The target was DNA primase from Flavobacteriaceae.

Target sequence: MKRIIVDYNKLNTDILNLLIERFPDGYGDKDIISFRNAHNDLIEAVEVKTDDTIYLVKVGTHLAKAMIEFADDDNEADEGAPVENLDDGDITN

Starting minibinder sequence: SSEEIREYFRGAPKSSRALLFIVDALVRRRGEEVRRRVVELLRRDPRNFIRELKRFLREVLRRQ

Here is the predicted structure of the unmutated complex.
């Protein structure tokens, strides 16, 4: 069984879906594990299991912001509108 | 209680339940004020609840 620490730059939709399925009412203090890494930094994370991997997803503001953005695909008037292209406008044209 | 909020999310797309995740975390840290504000948002404008909740949660996280 592998254990993988997921920092904010490793978050993806698969992990976010796992969190929602595992914690449909959210997580509480009993779900948070705390430990210190080799640099003596305090890490707080929640565990999400798959078939062969345990993801230790760091909790904090970045996770919260990622979840807010993940939920943004409903009930907005222009949710289905094309994404604006922010090219410099003269790279190839 | 939070039954009204949970009933709304039971009928919502799965990704929207991510917001309940954050609400519950904030209630544990900040107390019942957060839940009351969320219920007010739902009752005021259920059609735009997700948009307004996201705005509220972003503001709370910014002040943290």
């Amino acid at each position: 069984m592998k254990r993988i620490i997921v920092d904010y730059n490793k978050l993806n939709t698969d992990i976010l879906n796992l969190l929602i399925e595992r914690f449909p009412d959210g997580y509480g203090d009993k779900d948070i594990i705390s430990f210190r890494n080799a640099h003596n930094d305090l890490i707080e994370a929640v565990e999400v299991k798959t078939d062969d991997t345990i993801y230790l997803v760091k909790v904090g503001t970045h996770l919260a912001k990622a979840m807010i953005e993940f939920a943004d695909d409903d009930n907005e008037a222009d949710e289905g509108a094309p994404v604006e292209n922010l090219d410099d406008g003269d790279i190839t044209n | 209680s939070s039954e009204e909020i949970r009933e709304y999310f039971r009928g919502a797309p799965k990704s929207s339940r991510a917001l309940l995740f954050i609400v519950d975390a904030l209630v544990r840290r900040r107390g019942e004020e957060v839940r009351r504000r969320v219920v007010e948002l739902l009752r005021r404008d259920p059609r735009n609840f997700i948009r307004e909740l996201k705005r509220f949660l972003r503001e709370v996280l910014r002040r943290q």

All structures and binding outcomes described here were predicted by computation, not measured.

## R6L

Binder R6, in helix 1, rested against target D25. With R6L applied, predicted binding was enhanced, and this variant became the baseline. L6 had no stable target contact, but the backbone of binder F49 and I50 gained hydrogen bonds to target D74, and binder K54 formed a salt bridge with target D73. Any benefit was probably indirect.

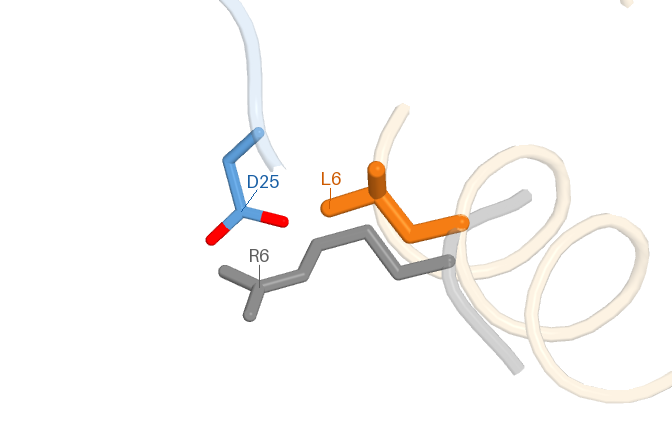
R6L beside target D25, with the old side chain gray, the new one orange and target residues blue. Throughout, dashed lines are the polar contacts of just the one model drawn; some don't hold up in repeat predictions, and the text doesn't count them.

## P13R

Binder P13, in a loop, touched target D72. The P13R variant's predicted affinity was about the same, so the baseline stood. Arginine added a salt bridge to target D72, while the binder's backbone hydrogen bonds to target D74 disappeared. The gain and loss may have cancelled.

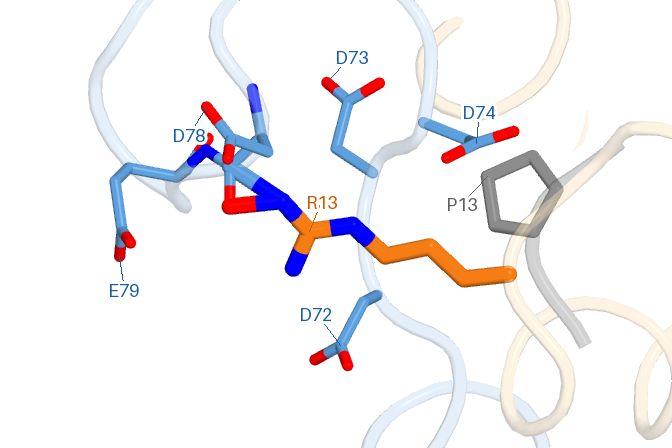
P13R with target D72, D73 and D74.

## R47T

Binder loop residue R47 only grazed target D74. The R47T form was predicted to grip the target less tightly and was dropped. T47 made no lasting contact, and binder F49 and I50 lost their hold on target D74. Arginine may have helped position this acidic stretch of the target.

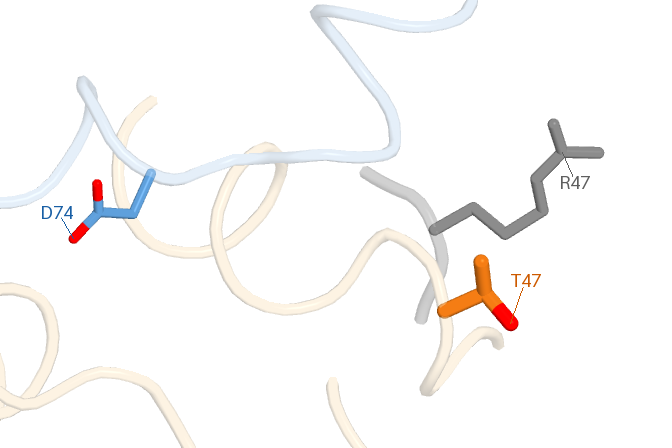
R47T near target D74.

## I50P

Binder I50, in helix 4, lay against target D73 and D74 and hydrogen-bonded to the latter through its backbone. With I50P applied, predicted binding was greatly reduced, and isoleucine stayed. No reliable bound arrangement emerged. Proline lacks a backbone NH, so it may have removed that bond or distorted the helix.

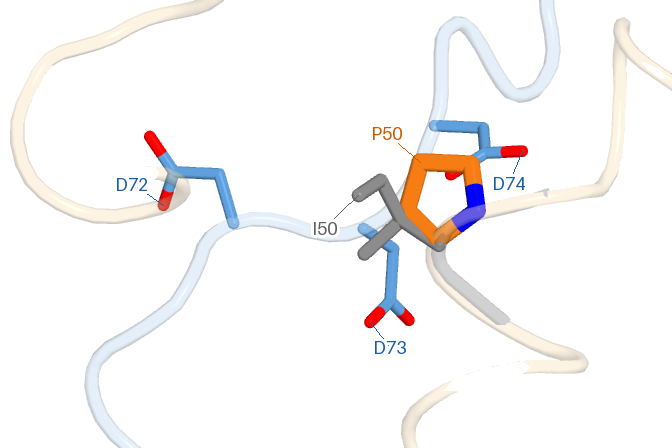
I50P laid onto the earlier design's pose, with target D72, D73 and D74.

## F21Y

Binder F21, in helix 2, sat among target L19, I20, F23, G26, Y27 and M67. The F21Y variant's computed affinity decreased, and the change was not kept. The binder could not be placed with confidence. Tyrosine's added hydroxyl was probably costly to bury in this largely nonpolar pocket.

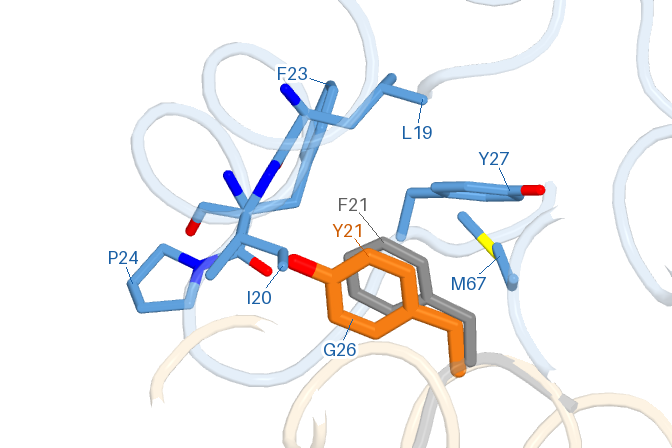
F21Y laid onto the earlier design's pose, among target L19, I20, F23, Y27 and M67.

## S15V

Binder S15, in helix 2, touched target F70 and hydrogen-bonded to the backbone and side chain of target D72. The S15V form was predicted to grip far less tightly and was discarded. Its position on the target was uncertain. Valine has no hydroxyl for hydrogen bonding, and its branched side chain may also have crowded the site.

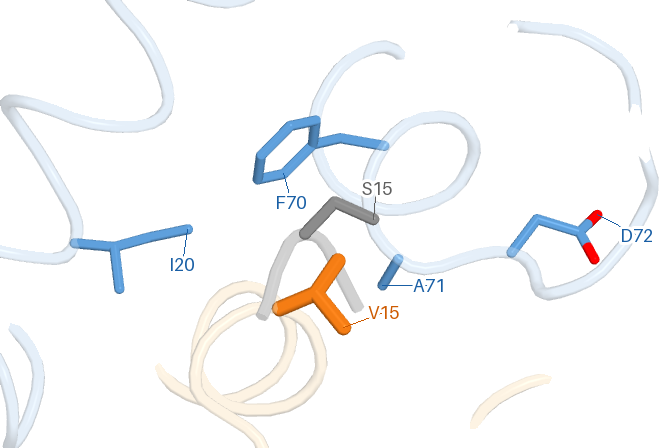
S15V with target I20, F70, A71 and D72.

## S16M

Binder S16, in helix 2, made only glancing contact with target A71 and D72. With S16M applied, modelled binding fell sharply, so serine stayed. There was no dependable complex to inspect, but the long methionine may have needed more room than the neighboring target loop allowed.

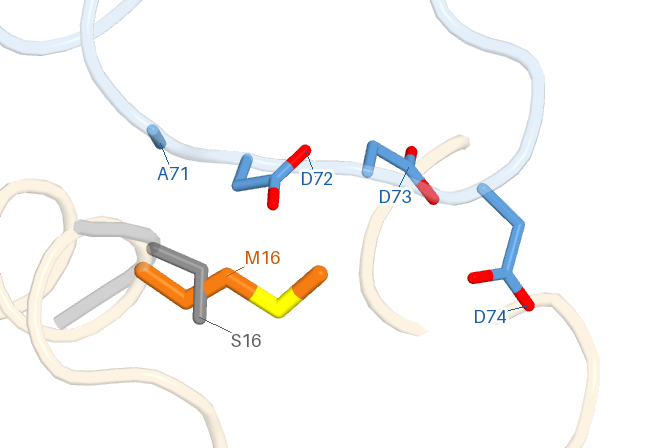
S16M beside target A71, D72, D73 and D74.

## I22A

Binder I22, in helix 2, pressed against target A64 and I68. The I22A variant's predicted affinity increased, making R6L/I22A the baseline.

Alanine touched the same residues, but the binder shifted on the target. Binder R10 gained a salt bridge to target D25, binder R28 reached target I32, and binder L61 met target T61. Binder P13 and S15 lost their contacts with target D72. The smaller side chain probably let helix 2 settle into a better fit against the target helix.

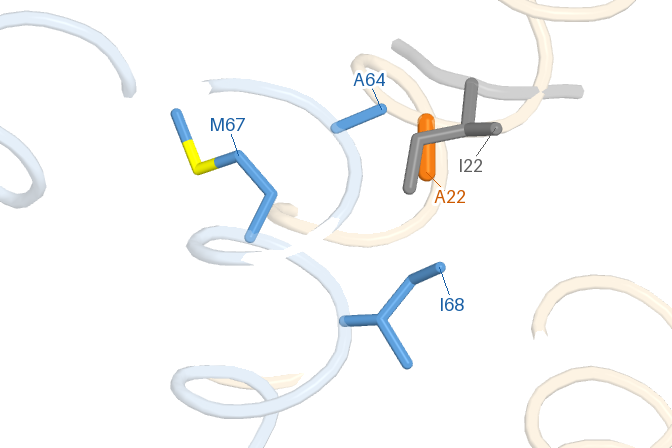
I22A facing target A64, M67 and I68.

## I50G

In the shifted baseline, binder I50 no longer touched the target consistently. The I50G form was predicted to grip about as tightly and was not adopted. Glycine made no steady contact either. The side chain seemed dispensable in this arrangement, and the earlier proline penalty may have reflected backbone constraints or the previous pose.

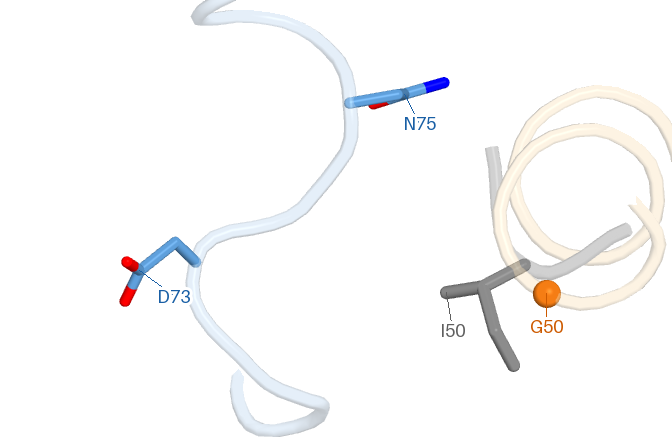
I50G with target D73 and N75.

## L57F

Binder L57, in helix 4, leaned on target I68. With L57F applied, predicted binding was reduced, and leucine was retained. Phenylalanine still touched target I68, so the contacts did not explain the loss. The rigid ring may have fitted the available space less well.

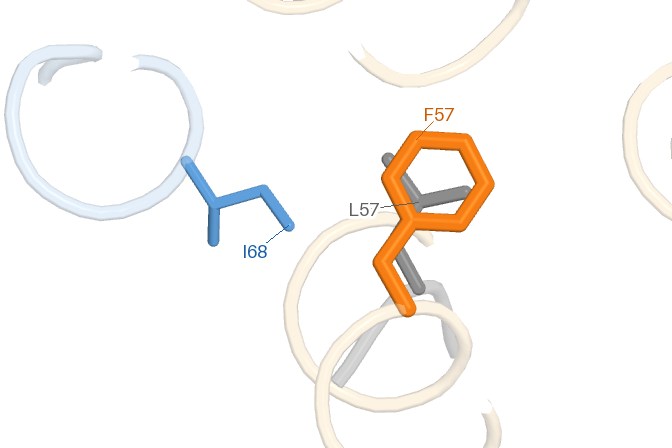
L57F against target I68.

## D24M

Binder D24, in helix 2, brushed target D25, G26 and Y27. The D24M variant's computed affinity was roughly maintained, leaving the baseline unchanged. Methionine lay against target G26 and Y27, while binder K14 and L26 gained contacts with target I20 and A64, respectively. Two losses may have offset this: a contact that binder L6 by then made with target D25, and the salt bridge from binder R58 to target E69.

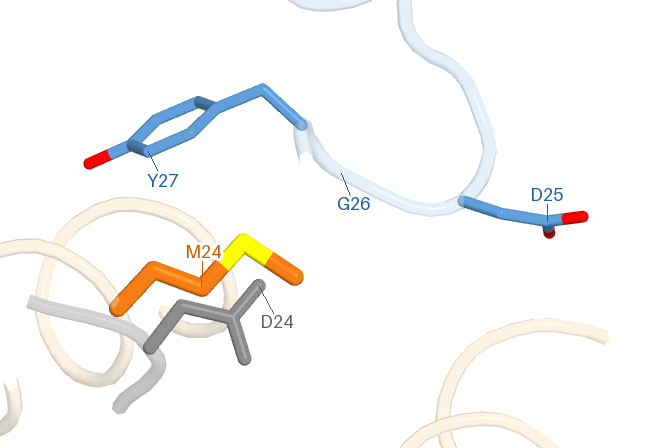
D24M beside target D25, G26 and Y27.

## L57V

Binder L57, which contacted target I68, was changed to valine. The L57V form was predicted to grip much less tightly and was dropped. V57 still reached target I68, but binder A22 no longer did, and binder R10 lost its salt bridge to target D25. Binder K14 gained contact with target I20, and binder D24 bonded to the backbone of target Y27. Since both larger and smaller replacements fared worse, leucine's particular shape probably mattered.

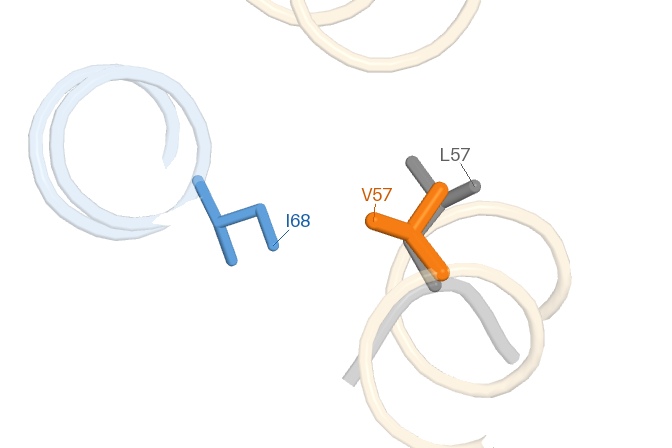
L57V against target I68.

## K14A

Binder K14, in helix 2, touched target N17 and formed a salt bridge with target E21. With K14A applied, binding was expected to stay about the same, and the baseline held. Alanine only skimmed target I20. The lost salt bridge apparently contributed little, as is common for charge pairs exposed to water.

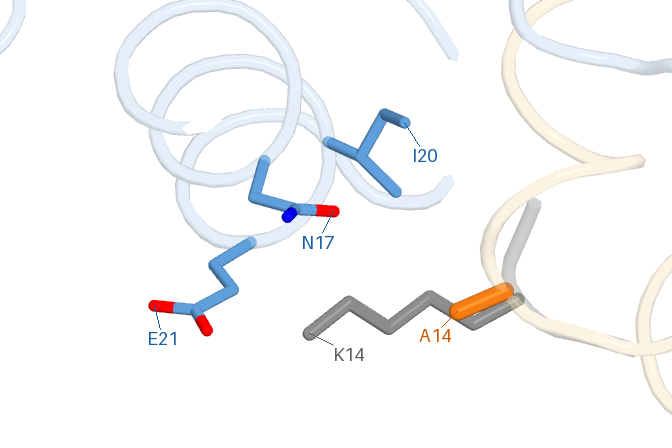
K14A with target N17, I20 and E21.

## A25I

Binder A25, in helix 2, scarcely reached target Y27, G60 and A64. The A25I variant's predicted affinity increased, and R6L/I22A/A25I became the baseline.

Isoleucine nestled among target Y27, V59, G60, L63 and A64, and its backbone hydrogen-bonded to that tyrosine. Binder D24 also settled against target Y27 and bonded to its backbone, while binder L26 met target A64. The larger side chain likely filled a nonpolar hollow that alanine had left open.

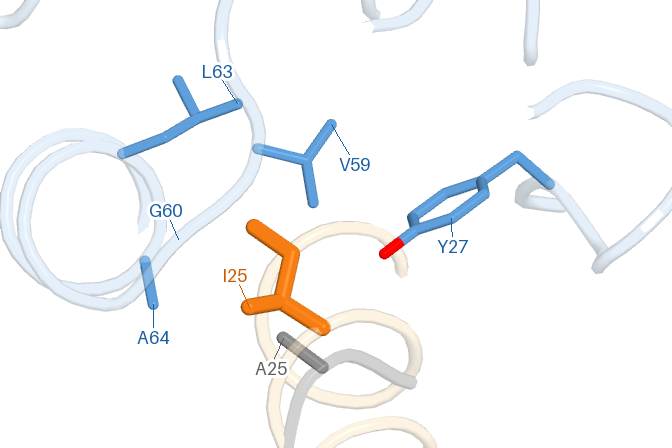
A25I among target Y27, V59, G60, L63 and A64.

## L19F

Binder L19, in helix 2, rested on target I68 and A71. The L19F form was modelled as gripping about as tightly and was not carried forward. The ring kept both contacts, but binder K54 lost its hydrogen bond to the backbone of target A71, and binder R58 came away from target I68. Extra bulk seemed tolerated without offering a net gain.

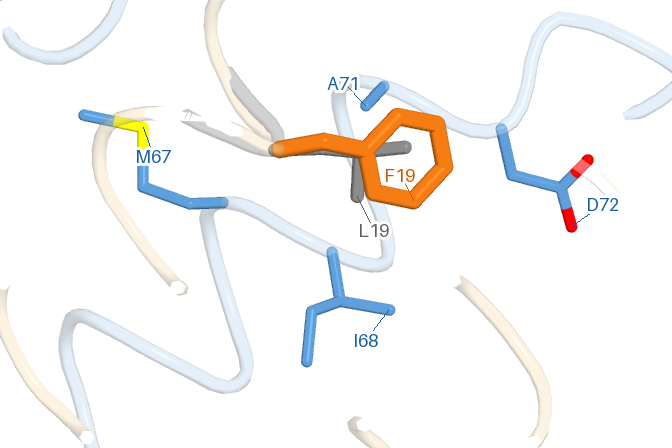
L19F with target M67, I68, A71 and D72.

## L26V

Binder L26, in helix 2, touched target A64. With L26V applied, predicted binding was essentially maintained, and leucine stayed. Valine had no persistent target contact. Binder R10 also lost its salt bridge to target D25, and binder A22 its contact with target I68. That suggested these same losses did not by themselves explain the L57V result.

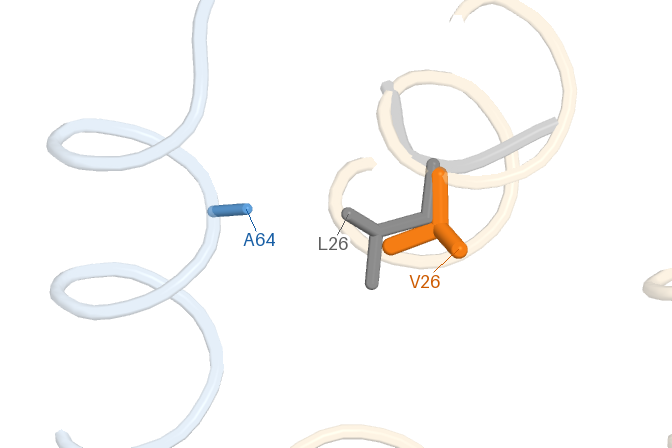
L26V near target A64.

## D24Q

In this baseline, binder D24 lay against target Y27 and hydrogen-bonded to its backbone. The D24Q variant's computed affinity was little changed, so aspartate was retained. Glutamine kept those interactions, touched target G26 and added a hydrogen bond to the backbone of target D25. As with methionine, the extra contact may have been offset by the cost of ordering a longer side chain.

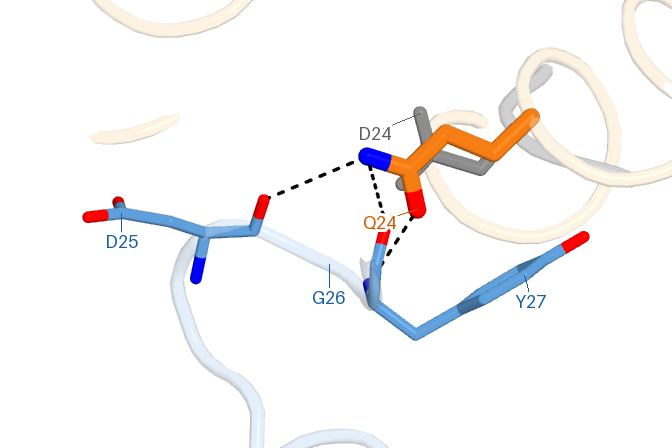
D24Q beside target D25, G26 and Y27.

## A18W

Binder A18, in helix 2, was tucked against target I20, M67 and A71. The A18W form was predicted to grip far less tightly and was discarded. Tryptophan kept those partners and also reached target T13, L16 and F70. Despite this wider reach, the ring was probably too bulky for a site where alanine already fitted closely.

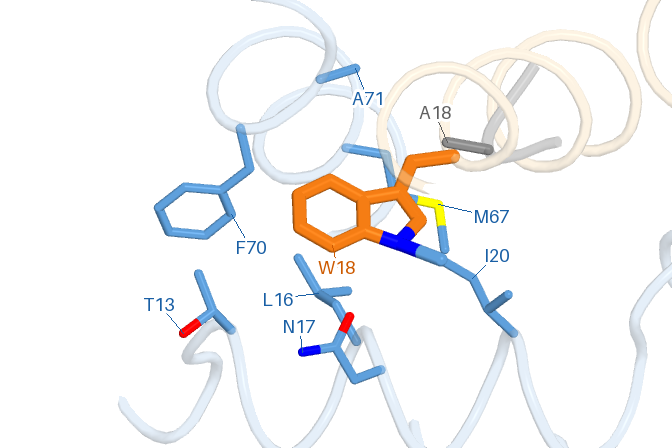
A18W among target T13, L16, I20, M67, F70 and A71.

## Final design and target preferences

The best design overall was R6L/I22A/A25I, with far better predicted binding than the start.

Final sequence: SSEEILEYFRGAPKSSRALLFAVDILVRRRGEEVRRRVVELLRRDPRNFIRELKRFLREVLRRQ

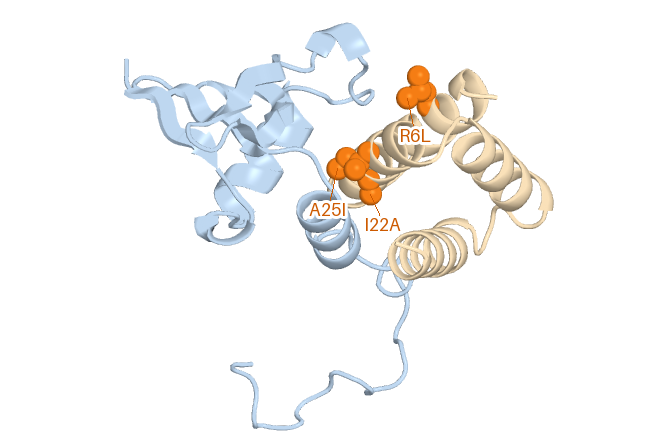
The final complex, with the target pale blue, the binder pale orange and the side chains changed by R6L/I22A/A25I as orange spheres.

The predictions favored a nonpolar face on binder helix 2, with side chains sized to each site. Binder F21 supplied a hydroxyl-free aromatic ring to the pocket of target L19, F23, Y27, L63 and M67, and binder I25 supplied aliphatic bulk between target Y27 and A64. Small alanines were preferred at binder positions 18 and 22. Against target I68, binder position 19 accepted leucine or phenylalanine, whereas position 57 in helix 4 favored leucine, with binder L61 also in contact.

Around this core, basic binder residues met acidic target residues: R10 and R17 with D25, R28 with D29 and E44, K54 with D73, and R58 with E69. None of these binder residues was changed, so their individual value remained untested. Leucine was favored over arginine at binder position 6, while positions 13, 14, 24 and 26 tolerated the changes tried.

The predictions argued against bulk at binder positions 18 and 22, tyrosine at 21, and valine or phenylalanine at 57. Before the binder shifted, they also disfavored S15V, S16M, R47T and I50P. Added contacts alone were a poor guide to predicted affinity, and fit appeared to matter more.